The target was a bacterial toxin.

Target sequence: MNAYDLIPEAEADLRSILRYTIEQWGVEQAQRYADLLEAGFHKIATKKAASRTFSEVYPQIRVTKCEHHYIFYLPQQPTFSRPLILAVLHERMDLVSRLKSRLE

Starting binder sequence: NRIVSSNNPKAFWGRILVAAIADFPGSGALAHLSRSRAEEALRIAEENARFDDPETRRLARQAIEKLRRFLESLQ

Predicted starting complex, target first:
Amino acid sequence: MNAYDLIPEAEADLRSILRYTIEQWGVEQAQRYADLLEAGFHKIATKKAASRTFSEVYPQIRVTKCEHHYIFYLPQQPTFSRPLILAVLHERMDLVSRLKSRLE
Amino acid sequence: NRIVSSNNPKAFWGRILVAAIADFPGSGALAHLSRSRAEEALRIAEENARFDDPETRRLARQAIEKLRRFLESLQ
């Protein structure tokens, strides 16, 4: 079972992304973008995502780019087998500020 | 607070889509949605209306109203 968990704030990110996409390009484009994000989450869950450490301050947080968004997550650990999605932030956002405020 | 688990990606993304549709004012933004896509979204929204979670039910009912009006307008 290749599954993942999200904190509530990350789920809210996805709702905002889809609402914005619907507003700009319609529901069919929002469904296509959701498919792309799901593919990114699947790569994370199967350990196939090309990722890097986000910051020395938070060395356990991985980041990978999916389309126009960065996905921030905690990878699988021996004590929990599912990655935890922390944020899905648009590439033009202040990523450091946004993630830091979420983790406090 | 609570961790959200995604054991069924189709159901998960369906719920997110239904919520996004519910937040959308009126049905005008649905104007280019195909009948088959609208019917699929409606089936998902009807399933969400039976969830235990009150917020999910509320959003589902709003989406159902919008989708039904949209589908009727295609006749």
């Amino acid at each position: 079972m290749n599954a993942y968990d999200l904190i509530p704030e990350a789920e809210a990110d996805l709702r905002s992304i889809l609402r914005y996409t619907i507003e700009q390009w319609g529901v069919e484009q929002a469904q296509r973008y959701a498919d792309l994000l799901e593919a990114g989450f699947h790569k994370i869950a199967t350990k196939k995502a090309a990722s890097r450490t986000f910051s020395e301050v938070y060395p356990q947080i991985r980041v990978t780019k999916c389309e126009h968004h960065y996905i921030f997550y905690l990878p699988q650990q021996p004590t929990f087998s599912r990655p935890l999605i922390l944020a899905v932030l648009h590439e033009r956002m202040d990523l450091v500020s946004r993630l830091k405020s979420r983790l406090e | 607070n609570r961790i959200v688990s995604s054991n069924n990606p189709k159901a998960f993304w369906g719920r997110i889509l239904v919520a996004a549709i519910a937040d959308f004012p009126g049905s005008g933004a649905l104007a280019h949605l195909s009948r088959s896509r609208a019917e699929e979204a409606l089936r998902i929204a009807e399933e969400n209306a039976r969830f235990d979670d009150p917020e999910t039910r509320r959003l589902a009912r709003q989406a159902i109203e919008k989708l039904r009006r949209f589908l009727e307008s295609l006749q």

All structures and effects on binding described here were predicted by computation, not measured.

## Variant 1: position 6

Changing the binder's serine 6 to valine was predicted to improve binding, and this variant became the current lead. Both residues, on the binder's strand, paired with the backbone of target Tyr4 and lay against that residue. Valine gave up serine's additional hydrogen bond to it, but a backbone hydrogen bond to target Arg82 appeared, and binder Phe12 reached target Glu11. Valine's β-branched side chain suits an extended backbone and may have steadied the pairing.

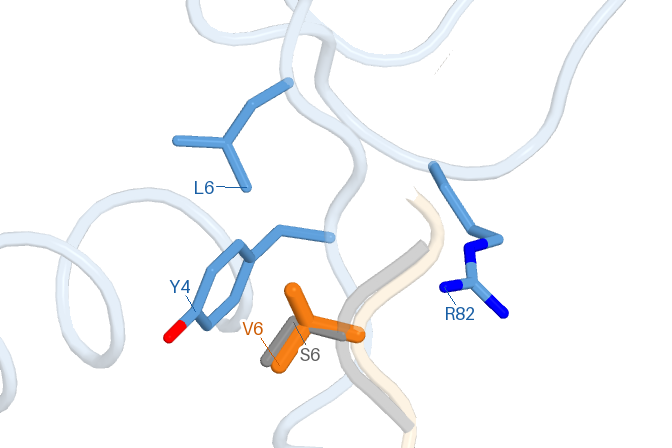
Serine 6 (gray) to valine (orange) on the binder, with target Tyr4, Leu6 and Arg82 in blue. In every panel, a dashed line is a polar contact in that particular model; the text counts only contacts that most of the models share.

## Variant 2: position 12

The replacement of phenylalanine 12 with valine left predicted binding about the same and was not kept. From the binder's first helix, the ring had reached target Leu6, Glu11 and Leu14, whereas the shorter valine made no lasting contact. New contacts of binder Ile3 with target Ile7 and binder Val6 with target Leu6 may have offset the loss.

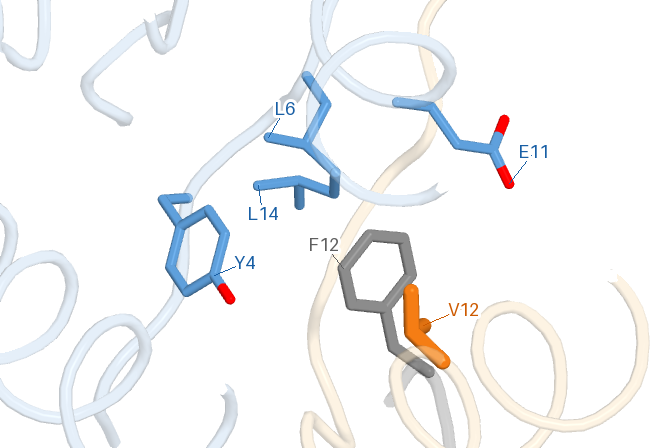
Phenylalanine 12 to valine, with target Tyr4, Leu6, Glu11 and Leu14.

## Variant 3: position 23

Aspartate 23 to glutamate was computed to be neutral, so the current lead stood. Aspartate, in the first helix, formed a salt bridge with target Arg15, and the longer glutamate bridged to both Arg15 and Arg19. The extra ion pair may have only repaid the cost of desolvating and ordering flexible side chains.

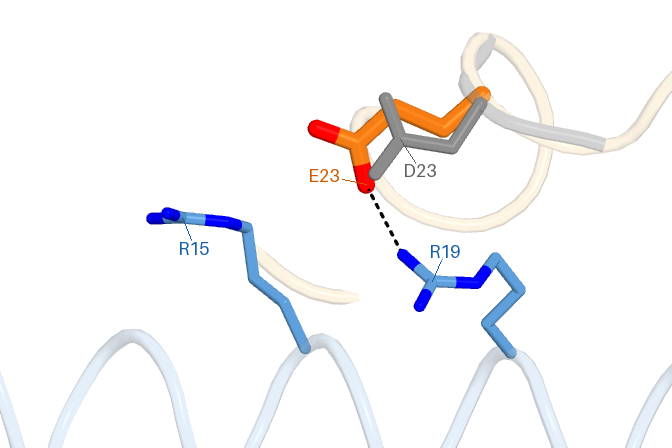
Aspartate 23 to glutamate, beside target Arg15 and Arg19.

## Variant 4: position 24

With phenylalanine 24 changed to leucine, the binder was predicted to bind far more tightly, and the replacement was carried forward. In the current lead, this residue in the loop after the first helix had touched only target Glu23. Leucine kept that contact and also met target Ile22. A compact aliphatic group may fit this part of the target helix better than a flat ring, although the contacts alone hardly explained so large a gain.

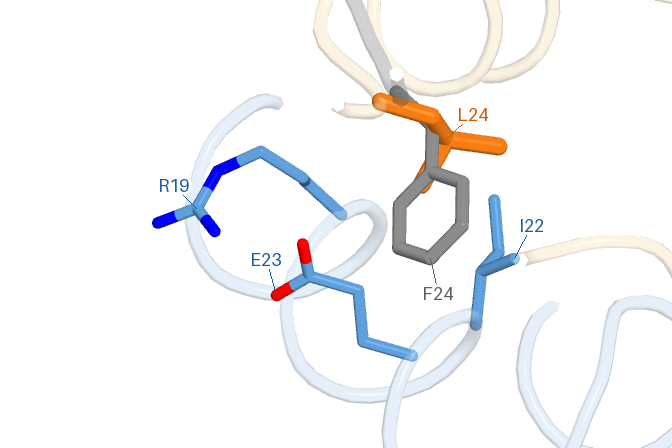
Phenylalanine 24 to leucine, with target Arg19, Ile22 and Glu23.

## Variant 5: positions 4 and 33

Valine 4 to tyrosine and leucine 33 to threonine were together favored by the calculation, and both entered the current lead. On the binder's strand, tyrosine preserved the backbone hydrogen bond with target Leu6 and the contact with Glu11, while its other packing shifted from Leu6 to Pro8. In the loop, threonine stayed against target Val27 and added a hydrogen bond to its backbone, which leucine's side chain cannot make. Binder His32 also gained contact with target Gln24 and Trp25, and binder Arg37 with target Val27. Neither replacement could be credited alone.

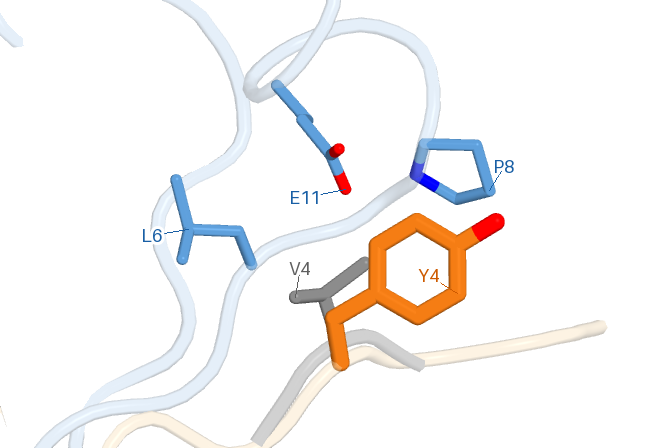
Valine 4 to tyrosine, with target Leu6, Pro8 and Glu11.

## Variant 6: positions 6 and 33

Returning valine 6 to serine and threonine 33 to leucine was predicted to impair binding, and the pair was set aside. Position 6 lost its hydrogen bond to target Arg82, as did binder Asn7. Position 33 lost its bond to the backbone of target Val27, and binder His32 left target Gln24 and Trp25. Either site, or both, could have caused the decline.

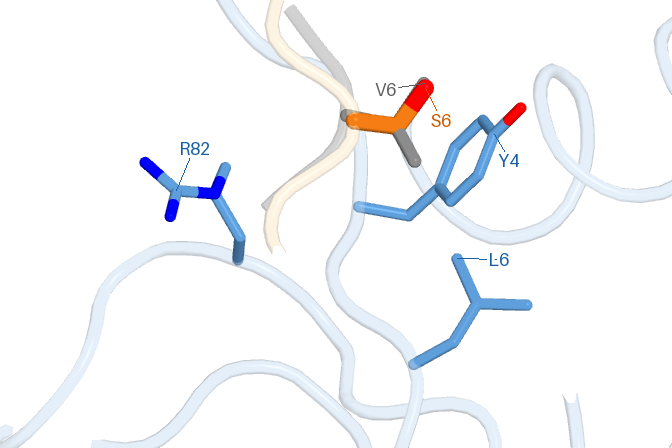
Valine 6 to serine, with target Tyr4, Leu6 and Arg82.

## Variant 7: position 17

Shortening leucine 17 to valine made little difference to predicted binding, and leucine was retained. It had rested against target Val27 and Gln31 from the first helix, while valine only grazed target Leu18, Ile22 and Val27. The longer side chain's contacts therefore seemed to contribute little.

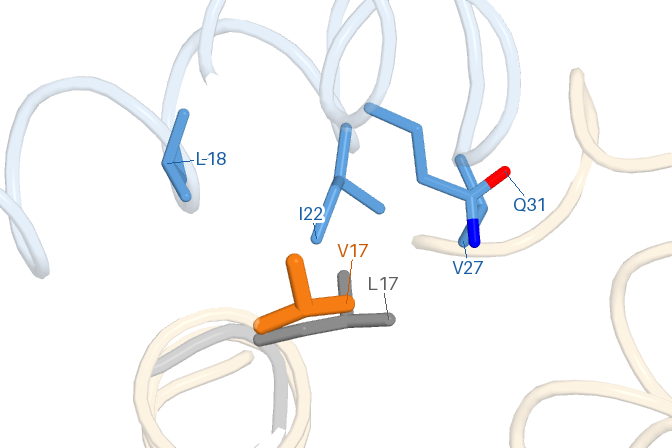
Leucine 17 to valine, with target Leu18, Ile22, Val27 and Gln31.

## Variant 8: positions 9 and 40

The calculation neither favored nor disfavored proline 9 to lysine combined with glutamate 40 to threonine, and neither was adopted. Lysine, early in the first helix, kept proline's contact with target Glu38 and added a salt bridge to it. In the second helix, threonine lost glutamate's marginal contact with target Gln31, which now formed a hydrogen bond with binder Arg37. The effects may have been small or may have cancelled.

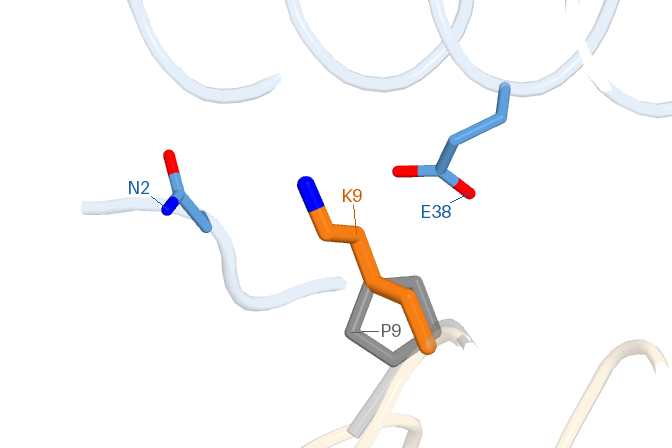
Proline 9 to lysine, with target Asn2 and Glu38.

## Variant 9: position 3

Isoleucine 3 to leucine was predicted to leave binding essentially unchanged and was not carried forward. Just before the binder's strand, both isomers lay against target Asp5 and Leu84, and leucine also reached Ile7. Binder Tyr4 gained packing with target Leu6 and a hydrogen bond to target Glu11, but these additions brought no evident benefit.

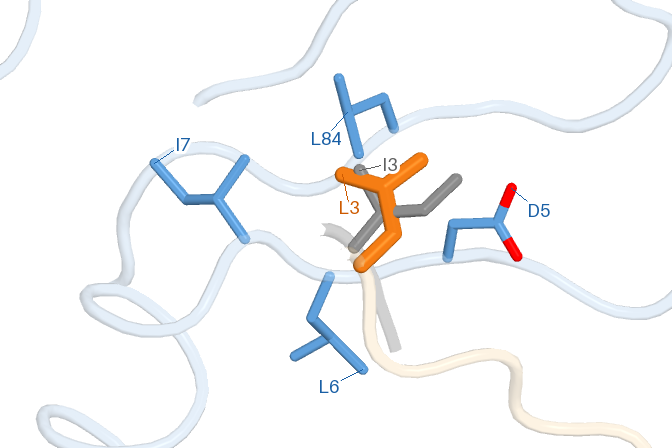
Isoleucine 3 to leucine, with target Asp5, Leu6, Ile7 and Leu84.

## Variant 10: position 4

Trimming the binder's tyrosine 4 to alanine was computed to be roughly neutral, and tyrosine stayed. Contacts with target Pro8 and Glu11 disappeared, while the backbone hydrogen bond with target Leu6 survived. This position thus appeared to act mainly through its backbone, which hinted, without proving it, that Thr33 had mattered more in variant 5.

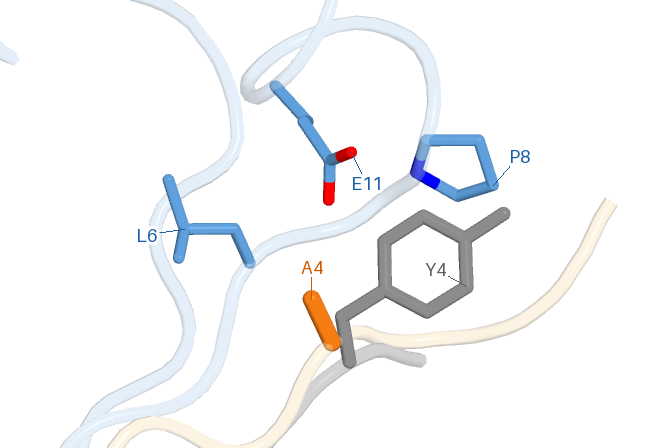
Tyrosine 4 to alanine, with target Leu6, Pro8 and Glu11.

## Variant 11: position 3

A variant changing isoleucine 3 to threonine was predicted to bind about as tightly as the current lead, which it did not displace. The smaller, more polar residue still touched target Leu84 but no longer met Asp5. As with leucine, the exact packing here seemed unimportant.

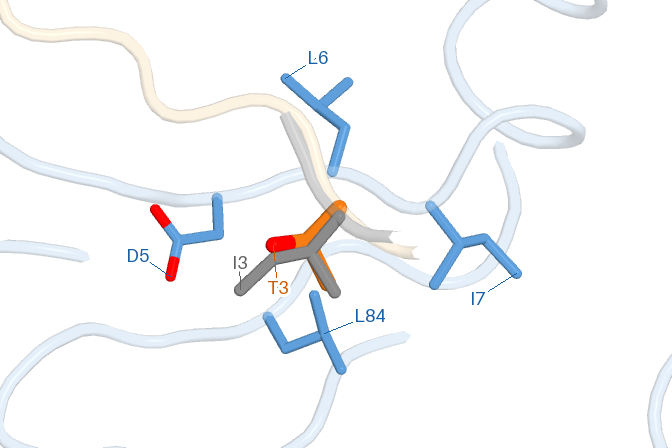
Isoleucine 3 to threonine, with target Asp5, Leu6, Ile7 and Leu84.

## Variant 12: position 23

Aspartate 23 to glutamate, made this time in the updated lead, had no appreciable predicted effect and was not kept. Aspartate formed a salt bridge with target Arg15 and leaned on Arg19, whereas glutamate held only the Arg15 bridge. That bridge was common to both acids in both backgrounds, suggesting that either length would serve.

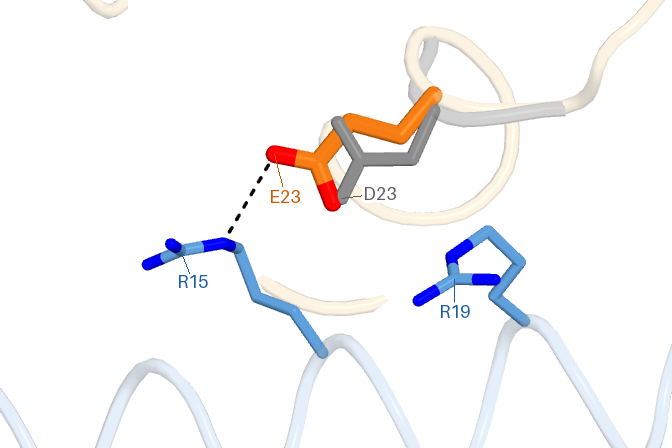
Aspartate 23 to glutamate, with target Arg15 and Arg19.

## Variant 13: position 37

Predicted binding held steady on changing arginine 37 to lysine, and arginine remained. Both side chains extended from the second helix across target Val27 and Glu28, but lysine lacked the salt bridge to Glu28. Either that bridge was worth little, or a new hydrogen bond between binder Glu40 and target Gln31 compensated.

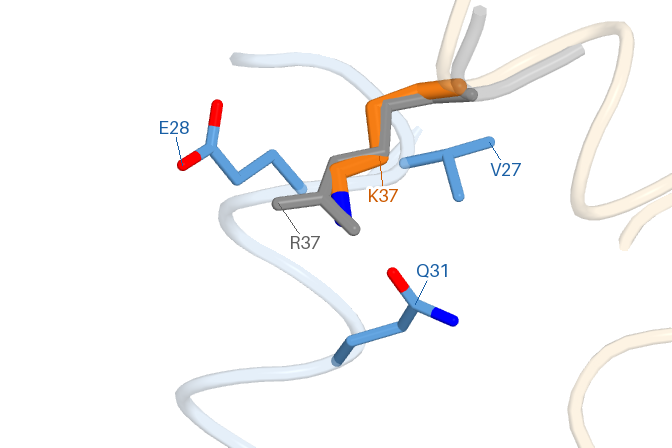
Arginine 37 to lysine, with target Val27, Glu28 and Gln31.

## Variant 14: positions 21 and 24

Combining isoleucine 21 to valine with leucine 24 to lysine was computed to be strongly unfavorable, and both were discarded. Position 21, in the first helix, only brushed target Ile22 and Val27 before and after. Lysine 24, however, lost leucine's hold on target Ile22 and Glu23 and found no stable partner. Among other shifts, binder Arg15 lost its salt bridge with target Glu11, binder His32 left target Gln24, and binder Glu40 approached the like-charged target Glu28. Lost nonpolar packing at position 24 was the likelier cause, though this variant did not isolate it.

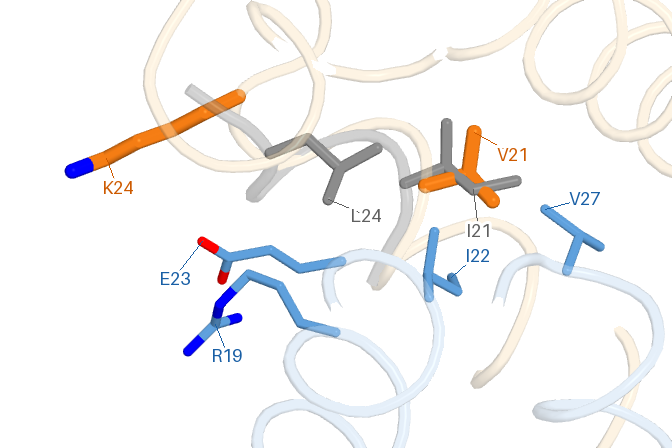
Leucine 24 to lysine and isoleucine 21 to valine, with target Arg19, Ile22, Glu23 and Val27.

## Variant 15: position 37

The charge reversal of arginine 37 to glutamate was predicted neither to improve nor to impair binding, leaving the current lead in place. Glutamate still lay across target Val27 and Glu28. It exchanged the salt bridge for a hydrogen bond to the Glu28 backbone, while bringing like charges close together. Taken with the lysine result, this suggested that charge mattered little here.

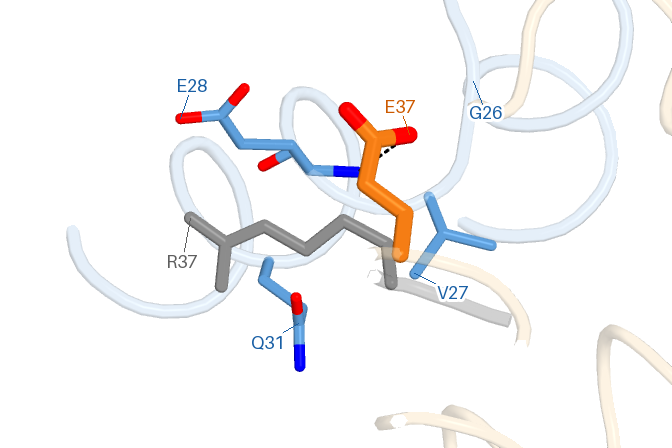
Arginine 37 to glutamate, with target Gly26, Val27, Glu28 and Gln31.

## Variant 16: position 24

After the single change of leucine 24 to proline, the binder was predicted to bind far more weakly, so leucine was kept. Contact with target Ile22 and Glu23 vanished, and a new salt bridge between binder Asp23 and target Arg19 did not make up for it. Proline lacks leucine's reach and restricts the backbone, so it may have both removed the packing and reshaped the loop.

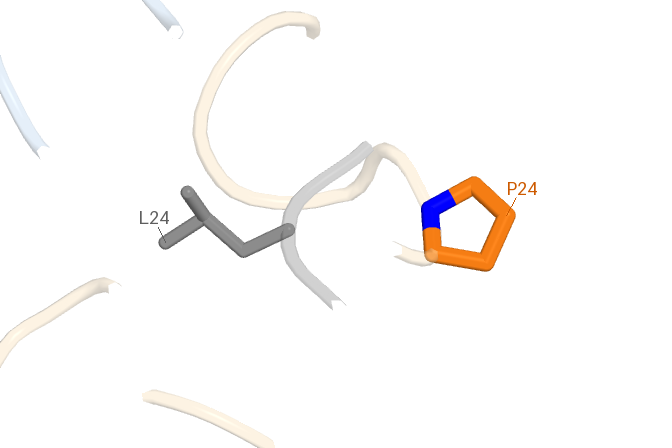
Leucine 24 to proline, with the previous binder superimposed on the new pose.

## Variant 17: positions 2 and 30

Arginine 2 to tyrosine, paired with leucine 30 to glutamine, was disfavored by the calculation and was not adopted. Both positions lay in binder loops. Position 2 skimmed target Ile7 and Pro8 in either form. Leucine 30 had lightly touched target Ile22 and Val27, whereas glutamine settled against Ile22. Binder Pro25 gained contact with target Glu23 and binder Ala31 a backbone hydrogen bond with target Gly26, while binder His32 and Arg37 lost target Gln24 and Val27, respectively. A polar amide beside a nonpolar patch may have disturbed the loop, but the two replacements were not separated.

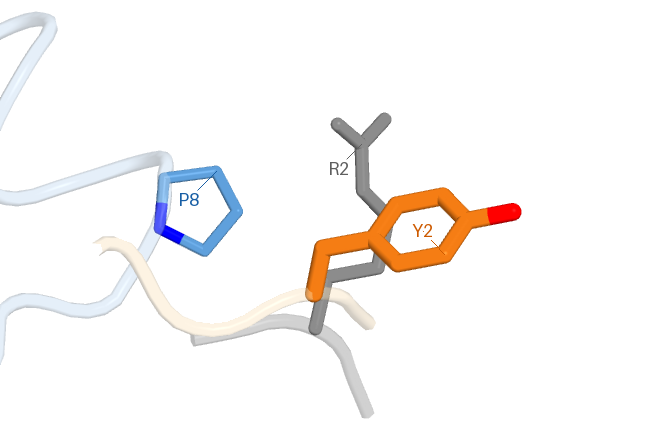
Arginine 2 to tyrosine, with target Pro8.

## The resulting design

The best design was variant 5, which carried Tyr4, Val6, Leu24 and Thr33. It was predicted to bind far more tightly than the starting binder, and its interface was modelled with confidence.

Final binder sequence: NRIYSVNNPKAFWGRILVAAIADLPGSGALAHTSRSRAEEALRIAEENARFDDPETRRLARQAIEKLRRFLESLQ

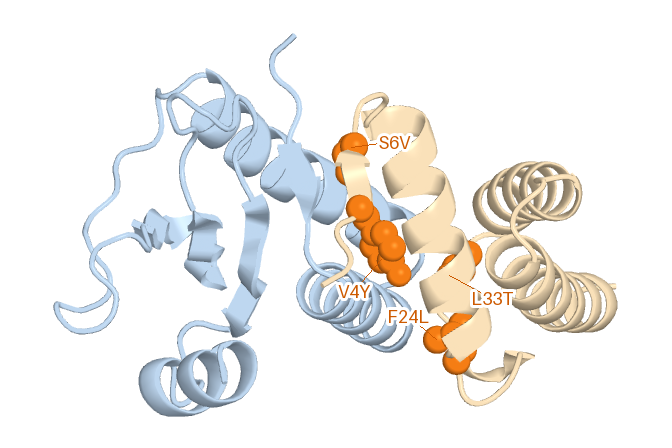
The final complex, with the target in pale blue, the binder in pale orange and side chains that differ from the start as orange spheres.

The modelled interface centered on the binder's first helix. Trp13 lay among target Leu14, Leu18, Ala34, Leu37 and Phe41 and formed a hydrogen bond to Glu38. Binder Ile16 and Ala20 continued the packing over target Leu18, while binder Arg15 and Asp23 paired with target Glu11 and Arg15, respectively. Of these binder residues only Asp23 was varied, with either acid serving, so the importance of the others was inferred from structure alone.

The predictions most clearly favored leucine at binder position 24, against target Ile22 and Glu23. They also favored a strand paired with the backbone of target Tyr4 and Leu6, with valine rather than serine at position 6, and, less certainly, threonine at position 33 bonded to the backbone of target Val27. Binder positions 3, 4, 12, 17 and 37 tolerated the replacements tried, and added salt bridges brought no evident gain. The calculations argued against Tyr2 combined with Gln30 and, above all, against giving up Leu24 for phenylalanine, proline or, probably, lysine.